Interviewer: How does the starting nanobody sit on its target, a thioredoxin-like fold domain-containing protein from unclassified Chloroflexota?

Target: MKIKVLGTGCYNCIKLEALLAELLGELKLKATVERVDDPVAIERYMAGELPGLVIDEVLVCESRLPGREELKSWLIQAQAIPMKQSA

Starting nanobody: QVQLVETGGGLVQPGGSLKLSCAASGSSFSDYGFGWYRQAPGKQRELVATMTAIGRTYSEDSVKGRFTISRDNAKNTVYLQMNSLKPEDTAVYYCNAINPRRLGNPYWGQGTQVTVSS

Predicted starting complex, target first:
Amino acid sequence: MKIKVLGTGCYNCIKLEALLAELLGELKLKATVERVDDPVAIERYMAGELPGLVIDEVLVCESRLPGREELKSWLIQAQAIPMKQSA
Amino acid sequence: QVQLVETGGGLVQPGGSLKLSCAASGSSFSDYGFGWYRQAPGKQRELVATMTAIGRTYSEDSVKGRFTISRDNAKNTVYLQMNSLKPEDTAVYYCNAINPRRLGNPYWGQGTQVTVSS
């Protein structure tokens, strides 16, 4: 599972990263979390306000901080995203 | 798009059992993951149990060992078997369906009431 936090280290970006670390530990999920702050790279995924959340190349959320129960559900359900190397 | 209808709720005594059903209509039942949630009066809706589109399951600690999520692909139905019910399990129970390619856009049922009382 590869997670990307789209953002420049704003308050909500930092809170999202902290929440992700907590939930991944609770769920015992193996994942990498990468912060993506390059504007060109961000525009490939989203057009809305930061932060954005991408899980295994699926844009899941933009322009808000997700709720804890909501994010927990997404992390569990993301285990069914097909593993592909191609774009 | 998918439509969900929950059934099987009711009044039950402590220690009793209920089996909730979530009937899905629409396309591609096998492509969806499913979850059961509950909301007691004055509380936020909380996750109870989930099943991913590939069949992995998760249950919250408060219900682990008492509640079991399952699915029947032939009937396009997801179940929640609830055993050893307690008054604190009293809530409206909702199912949802989520496409793993669109995690932020779940479909929700309208809910079914479960009341555990002597």

Designer: It lies along a target helix. Its CDR2 residues Thr52 and Tyr58 cover target Ile76, framework Glu60 pairs with target Lys72, and CDR3 Leu103 rests against target Val60 and Trp74. Numbering is sequential along each chain. All structures and binding effects here, however plausible, are computed rather than measured.

Interviewer: What happens with Arg102 to Ala plus Gly104 to Asn, in CDR3?

Designer: Predicted affinity decreases sharply. Originally, Arg102 grazes target Val58, and Gly104 grazes target Val60 and Trp74. The variant has no reliable placement, and neither swap can be blamed alone.

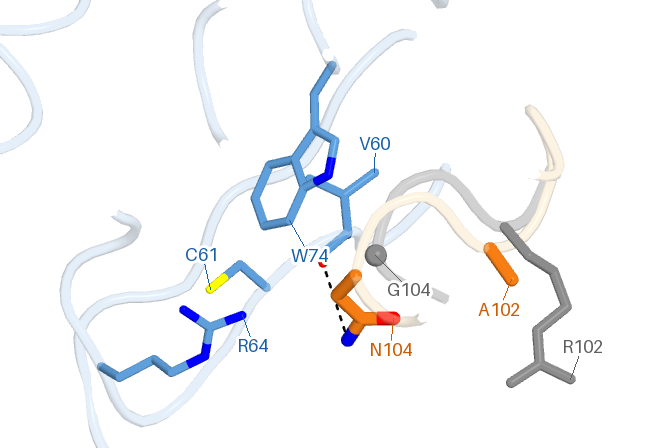
Gly104 to Asn and Arg102 to Ala near target Val60 and Trp74, with old side chains gray, new ones orange and target residues blue. Here and below, any dashes link polar atoms that lie close in one sampled model; the discussion ignores those that don't recur across predictions.

Interviewer: And Leu103 to His?

Designer: The modelled interaction gets much weaker. Leucine nestles among target Val60, Trp74, Gln77 and Ala78, with a backbone hydrogen bond to Trp74. Polar histidine probably suits this largely greasy patch poorly.

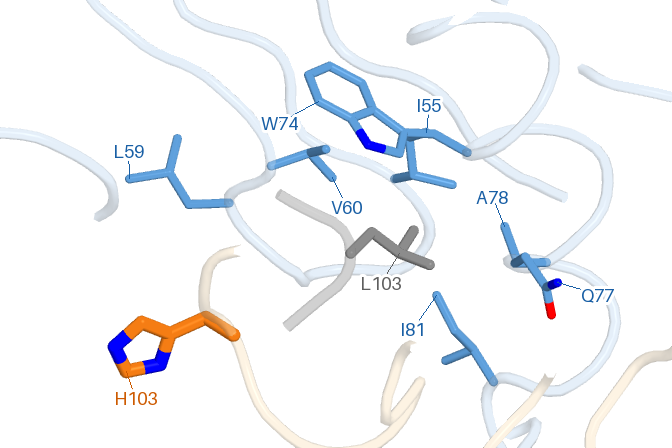
Leu103 to His, overlaid on the earlier pose, near target Val60 and Trp74.

Interviewer: Gly33 to Gln, in CDR1?

Designer: That is predicted to be very harmful. Glycine lies just within reach of target Gln77, possibly leaving no room for a long side chain.

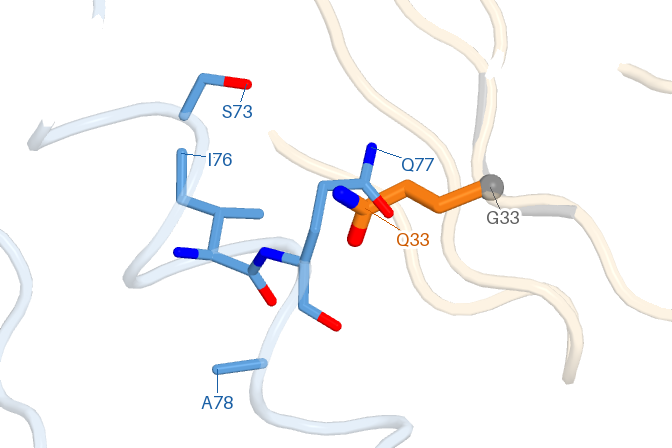
Gly33 to Gln, overlaid on the earlier pose, near target Gln77.

Interviewer: What about Ala53 to Val, in CDR2?

Designer: It gives a far poorer predicted binder. Alanine skims target Gln77 and Ala80. Branched valine may crowd the helix, though the variant's placement is uncertain.

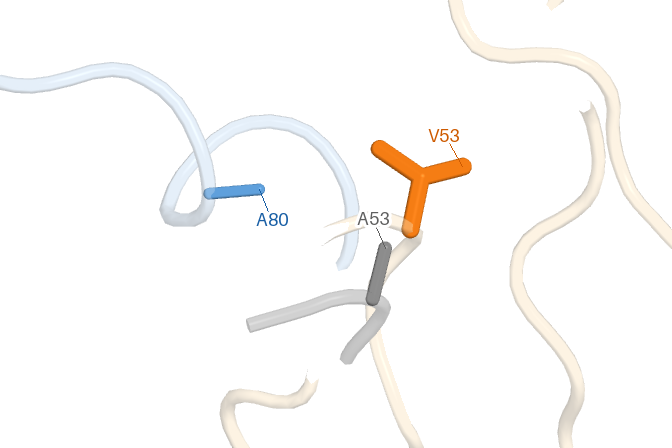
Ala53 to Val beside target Ala80.

Interviewer: And Thr50 to Ile, also in CDR2?

Designer: Predicted affinity increases, making this the current lead. Threonine only brushes target Ile76 and Gln77, whereas isoleucine settles against both and Ser73. The added nonpolar coverage apparently outweighs binder Ile98 losing contact with target Gln77.

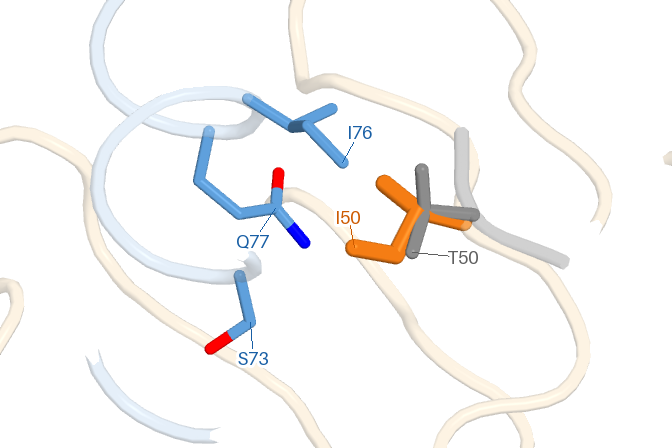
Thr50 to Ile with target Ser73, Ile76 and Gln77.

Interviewer: What does Pro100 to Phe do in CDR3?

Designer: It is predicted to be strongly deleterious. Proline sits against target Ala80 and Ile81, while phenylalanine yields no convincing arrangement. Extra bulk or lost loop rigidity could be responsible.

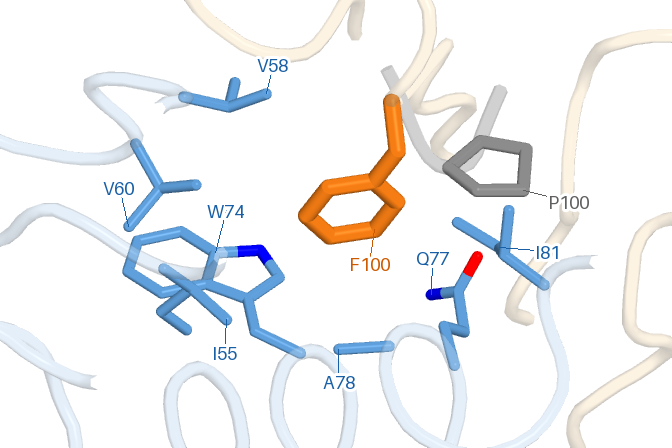
Pro100 to Phe near target Gln77 and Ile81.

Interviewer: Thr52 to Asn?

Designer: This step is predicted to be neutral, so threonine stays. Asparagine trades packing against target Ile76 for a hydrogen bond to its backbone and contact with Gln77 and Ala80. Binder Ile98 also regains target Gln77, but the changes seem to cancel.

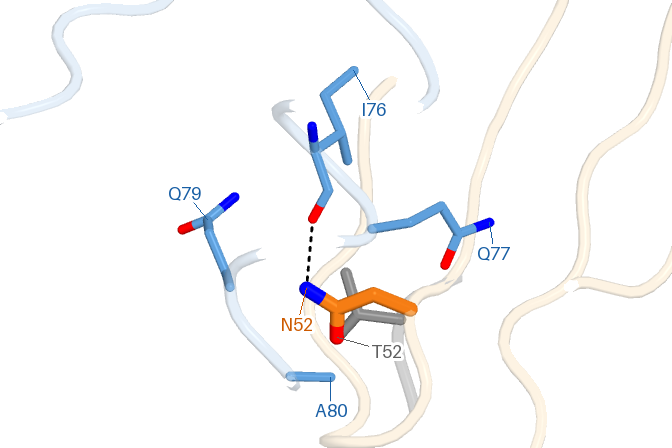
Thr52 to Asn with target Ile76, Gln77 and Ala80.

Interviewer: How about Leu103 to Trp?

Designer: Predicted affinity falls steeply. Tryptophan is hydrophobic but probably too large for leucine's place between target Val60, Trp74 and Ala78. Alongside histidine, it suggests that flat rings fit badly here.

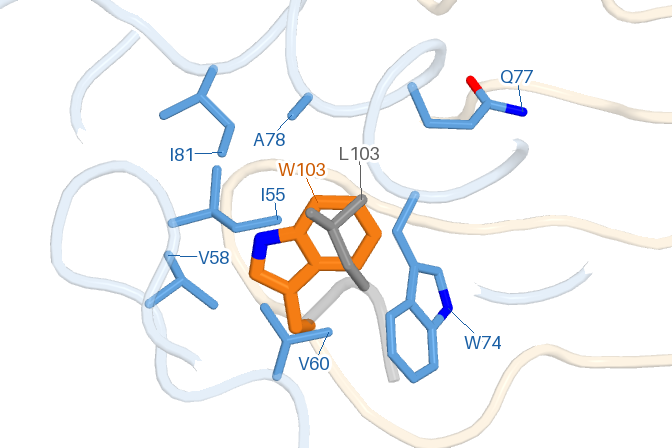
Leu103 to Trp, overlaid on the earlier pose, near target Val60, Trp74 and Ala78.

Interviewer: Ile54 to Lys, in CDR2?

Designer: The modelled interaction gets weaker. Both residues lean on target Ala80, so the contacts don't explain it. A charged side chain may simply suit that methyl group less.

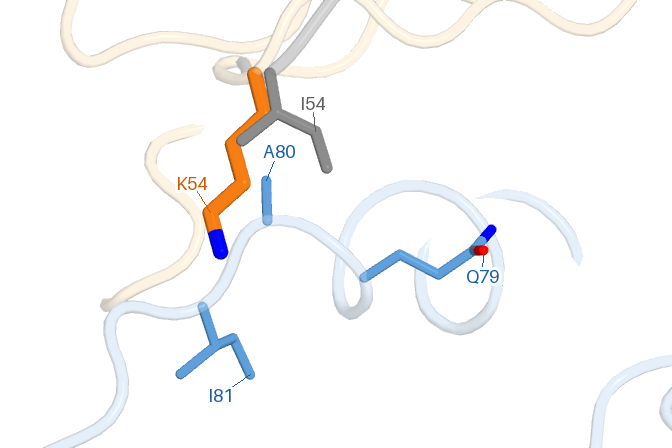
Ile54 to Lys beside target Ala80.

Interviewer: What of Arg101 to Gln together with Leu103 to Ile?

Designer: The pair is predicted to be harmful. Position 101 leaves target Pro82 and hardly reaches Val58. Isoleucine keeps target Val60, Trp74 and Ala78 and adds Ile81, but loses the backbone hydrogen bond and target Gln77, which binder Ile98 picks up. Either swap could carry the cost.

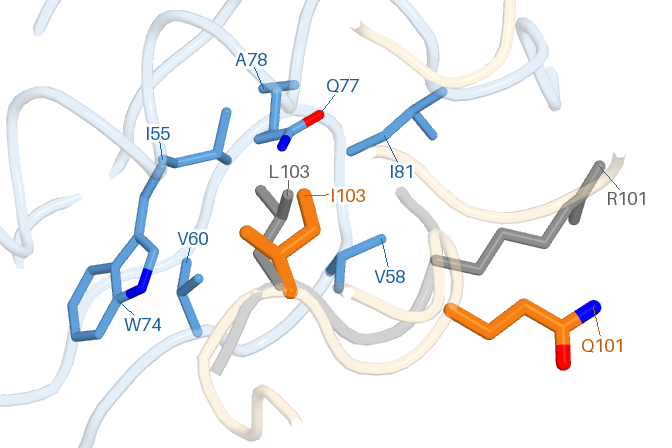
Leu103 to Ile and Arg101 to Gln near target Val58, Trp74 and Ile81.

Interviewer: And Pro100 to Val?

Designer: It is a poorer predicted binder. Proline's packing against target Ala80 and Ile81 loosens, although binder Ile98 gains target Gln77 and binder Gly104 gains a backbone hydrogen bond to target Trp74. Both replacements suggest that proline's compact ring matters.

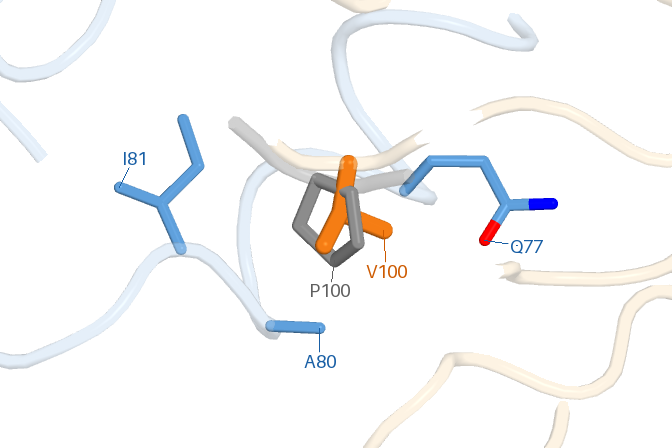
Pro100 to Val with target Gln77, Ala80 and Ile81.

Interviewer: Ala53 to Leu with Tyr58 to Asp?

Designer: Predicted affinity decreases greatly. Tyrosine spans target Leu27, Lys72 and Ile76 and hydrogen-bonds to the lysine. Aspartate lacks that reach, and leucine may crowd alanine's spot, but this step cannot separate the effects.

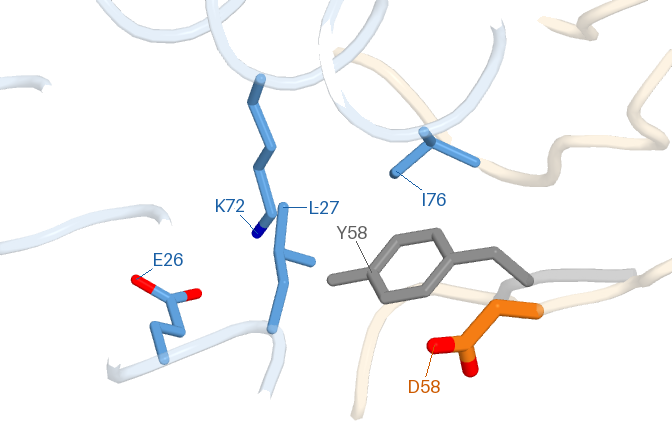
Tyr58 to Asp, overlaid on the earlier pose, near target Leu27, Lys72 and Ile76.

Interviewer: What comes of Thr52 to Leu?

Designer: The modelled interaction becomes far weaker, with no dependable fit. Since threonine and asparagine are both accommodated beside target Ile76, the position seems to prefer something small and polar.

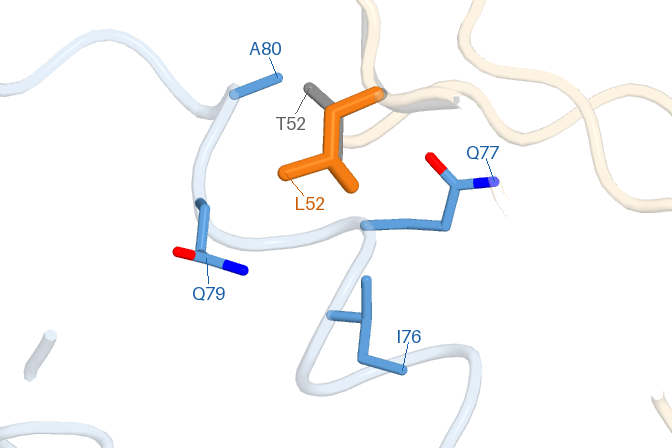
Thr52 to Leu, overlaid on the earlier pose, near target Ile76.

Interviewer: Asn99 to His plus Arg101 to Trp, in CDR3?

Designer: Together they make a better predicted binder, which becomes the current lead. Arginine rested on target Pro82, whereas tryptophan lies against Lys84, whose long, positively charged side chain can suit an aromatic ring. Position 99 has no consistent target contact before or after, but could influence the loop, so credit belongs to the pair.

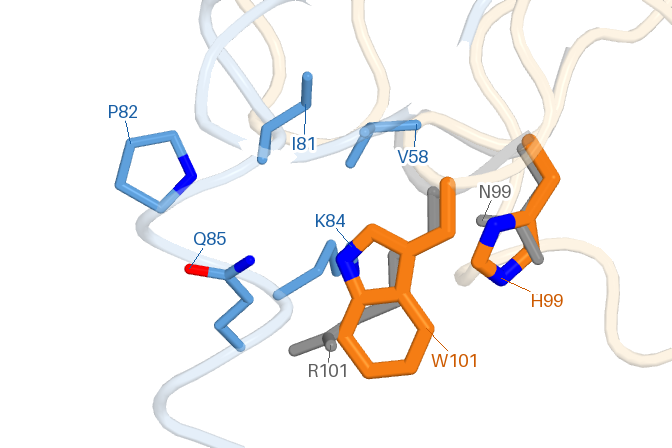
Arg101 to Trp and Asn99 to His near target Pro82 and Lys84.

Interviewer: And Arg56 to Gln, in CDR2?

Designer: It is predicted to be harmless, without a gain, so arginine stays. A hydrogen bond to target Gln79 gives way to packing against it, suggesting that the positive charge is dispensable.

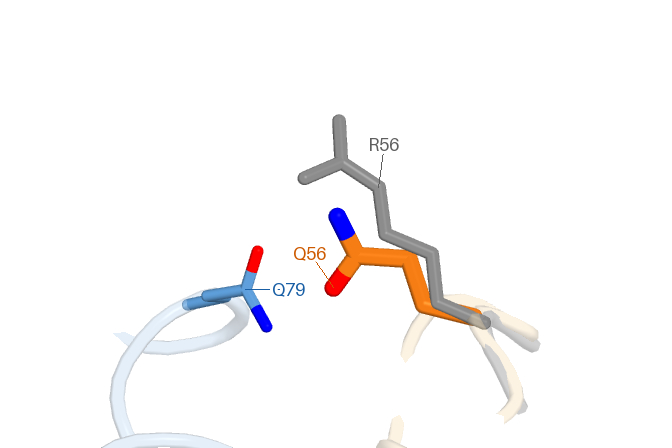
Arg56 to Gln beside target Gln79.

Interviewer: What about Tyr58 to Gln?

Designer: This swap is predicted to be severely deleterious. Glutamine can form hydrogen bonds, yet the model finds no trustworthy arrangement. That points to the importance of tyrosine's ring lying across target Leu27, Lys72 and Ile76.

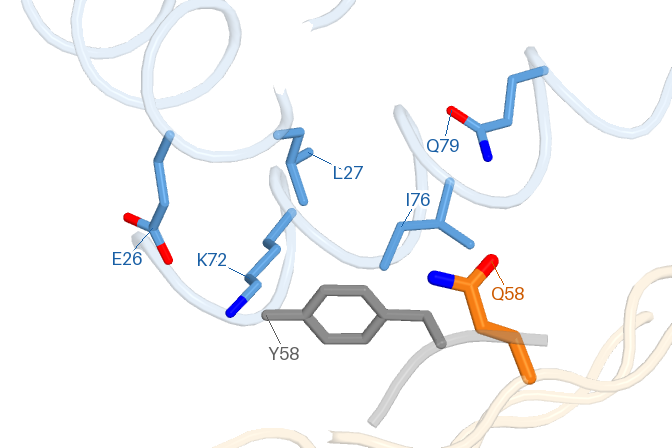
Tyr58 to Gln with target Leu27, Lys72 and Ile76.

Interviewer: Gly104 to Ser?

Designer: The modelled interaction gets stronger, and serine joins the current lead. Where glycine made only glancing contact, serine hydrogen-bonds to the backbone of target Val60 and presses against Trp74. Binder Asp31 also gains a salt bridge with target Lys84. A small hydroxyl seems to fit, though asparagine was never tried alone for comparison.

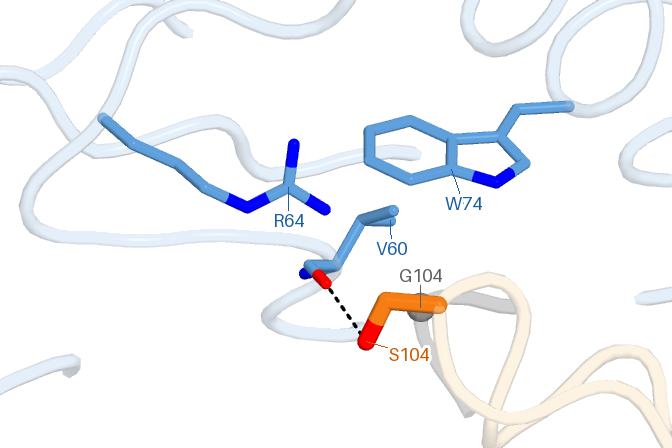
Gly104 to Ser with target Val60, Arg64 and Trp74.

Interviewer: And Phe34 to Val, in CDR1?

Designer: Predicted affinity is essentially unchanged, so phenylalanine stays. Either residue only skirts target Gln77, and a hydrogen bond gained between binder Tyr37 and target Ser73 brings no evident advantage.

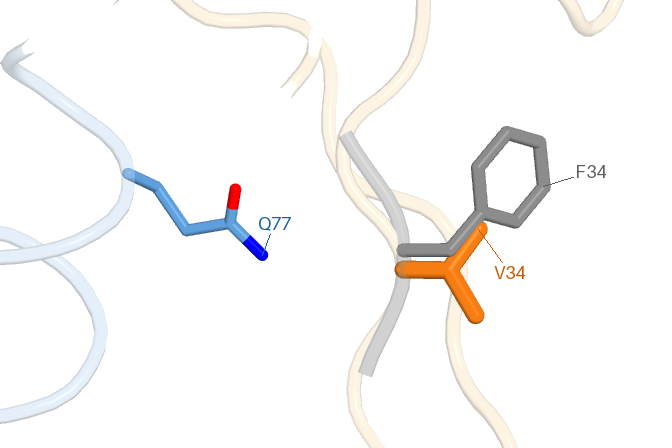
Phe34 to Val near target Gln77.

Interviewer: Which design comes out best overall?

Designer: The one carrying Thr50 to Ile, Asn99 to His, Arg101 to Trp and Gly104 to Ser, a far better predicted binder than the start.

Final nanobody: QVQLVETGGGLVQPGGSLKLSCAASGSSFSDYGFGWYRQAPGKQRELVAIMTAIGRTYSEDSVKGRFTISRDNAKNTVYLQMNSLKPEDTAVYYCNAIHPWRLSNPYWGQGTQVTVSS

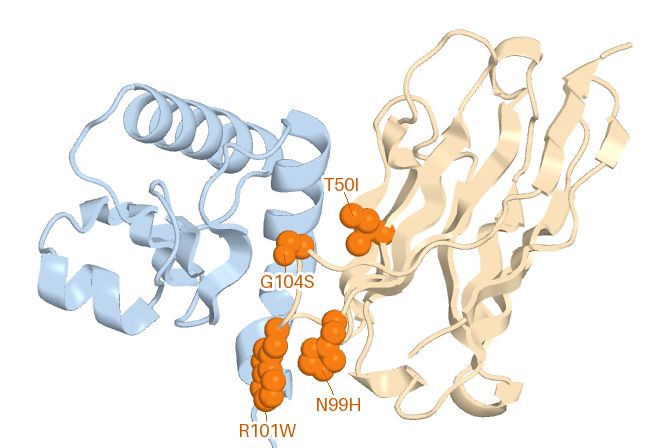
The final complex, with the target pale blue, the binder pale orange and changed side chains as orange spheres.

Interviewer: So what does this target want from a binder?

Designer: The predictions favor closely fitted nonpolar packing along its helix. That means binder Ile50 and aromatic Tyr58 around target Ile76, binder Ile54 and Pro100 at target Ala80, and binder Leu103 against target Val60 and Trp74. At the edges, they favor binder Trp101, introduced with His99, against target Ile81 and Lys84, and a small hydrogen-bonding side chain at binder position 104.

On the binder, positions 34 and 56 show some tolerance, while 52 seems best kept small and polar. The predictions argue against added bulk at 33 or 53, lysine at 54, and replacing Tyr58, Pro100 or Leu103. Greater hydrophobicity appears to help only where the shape fits.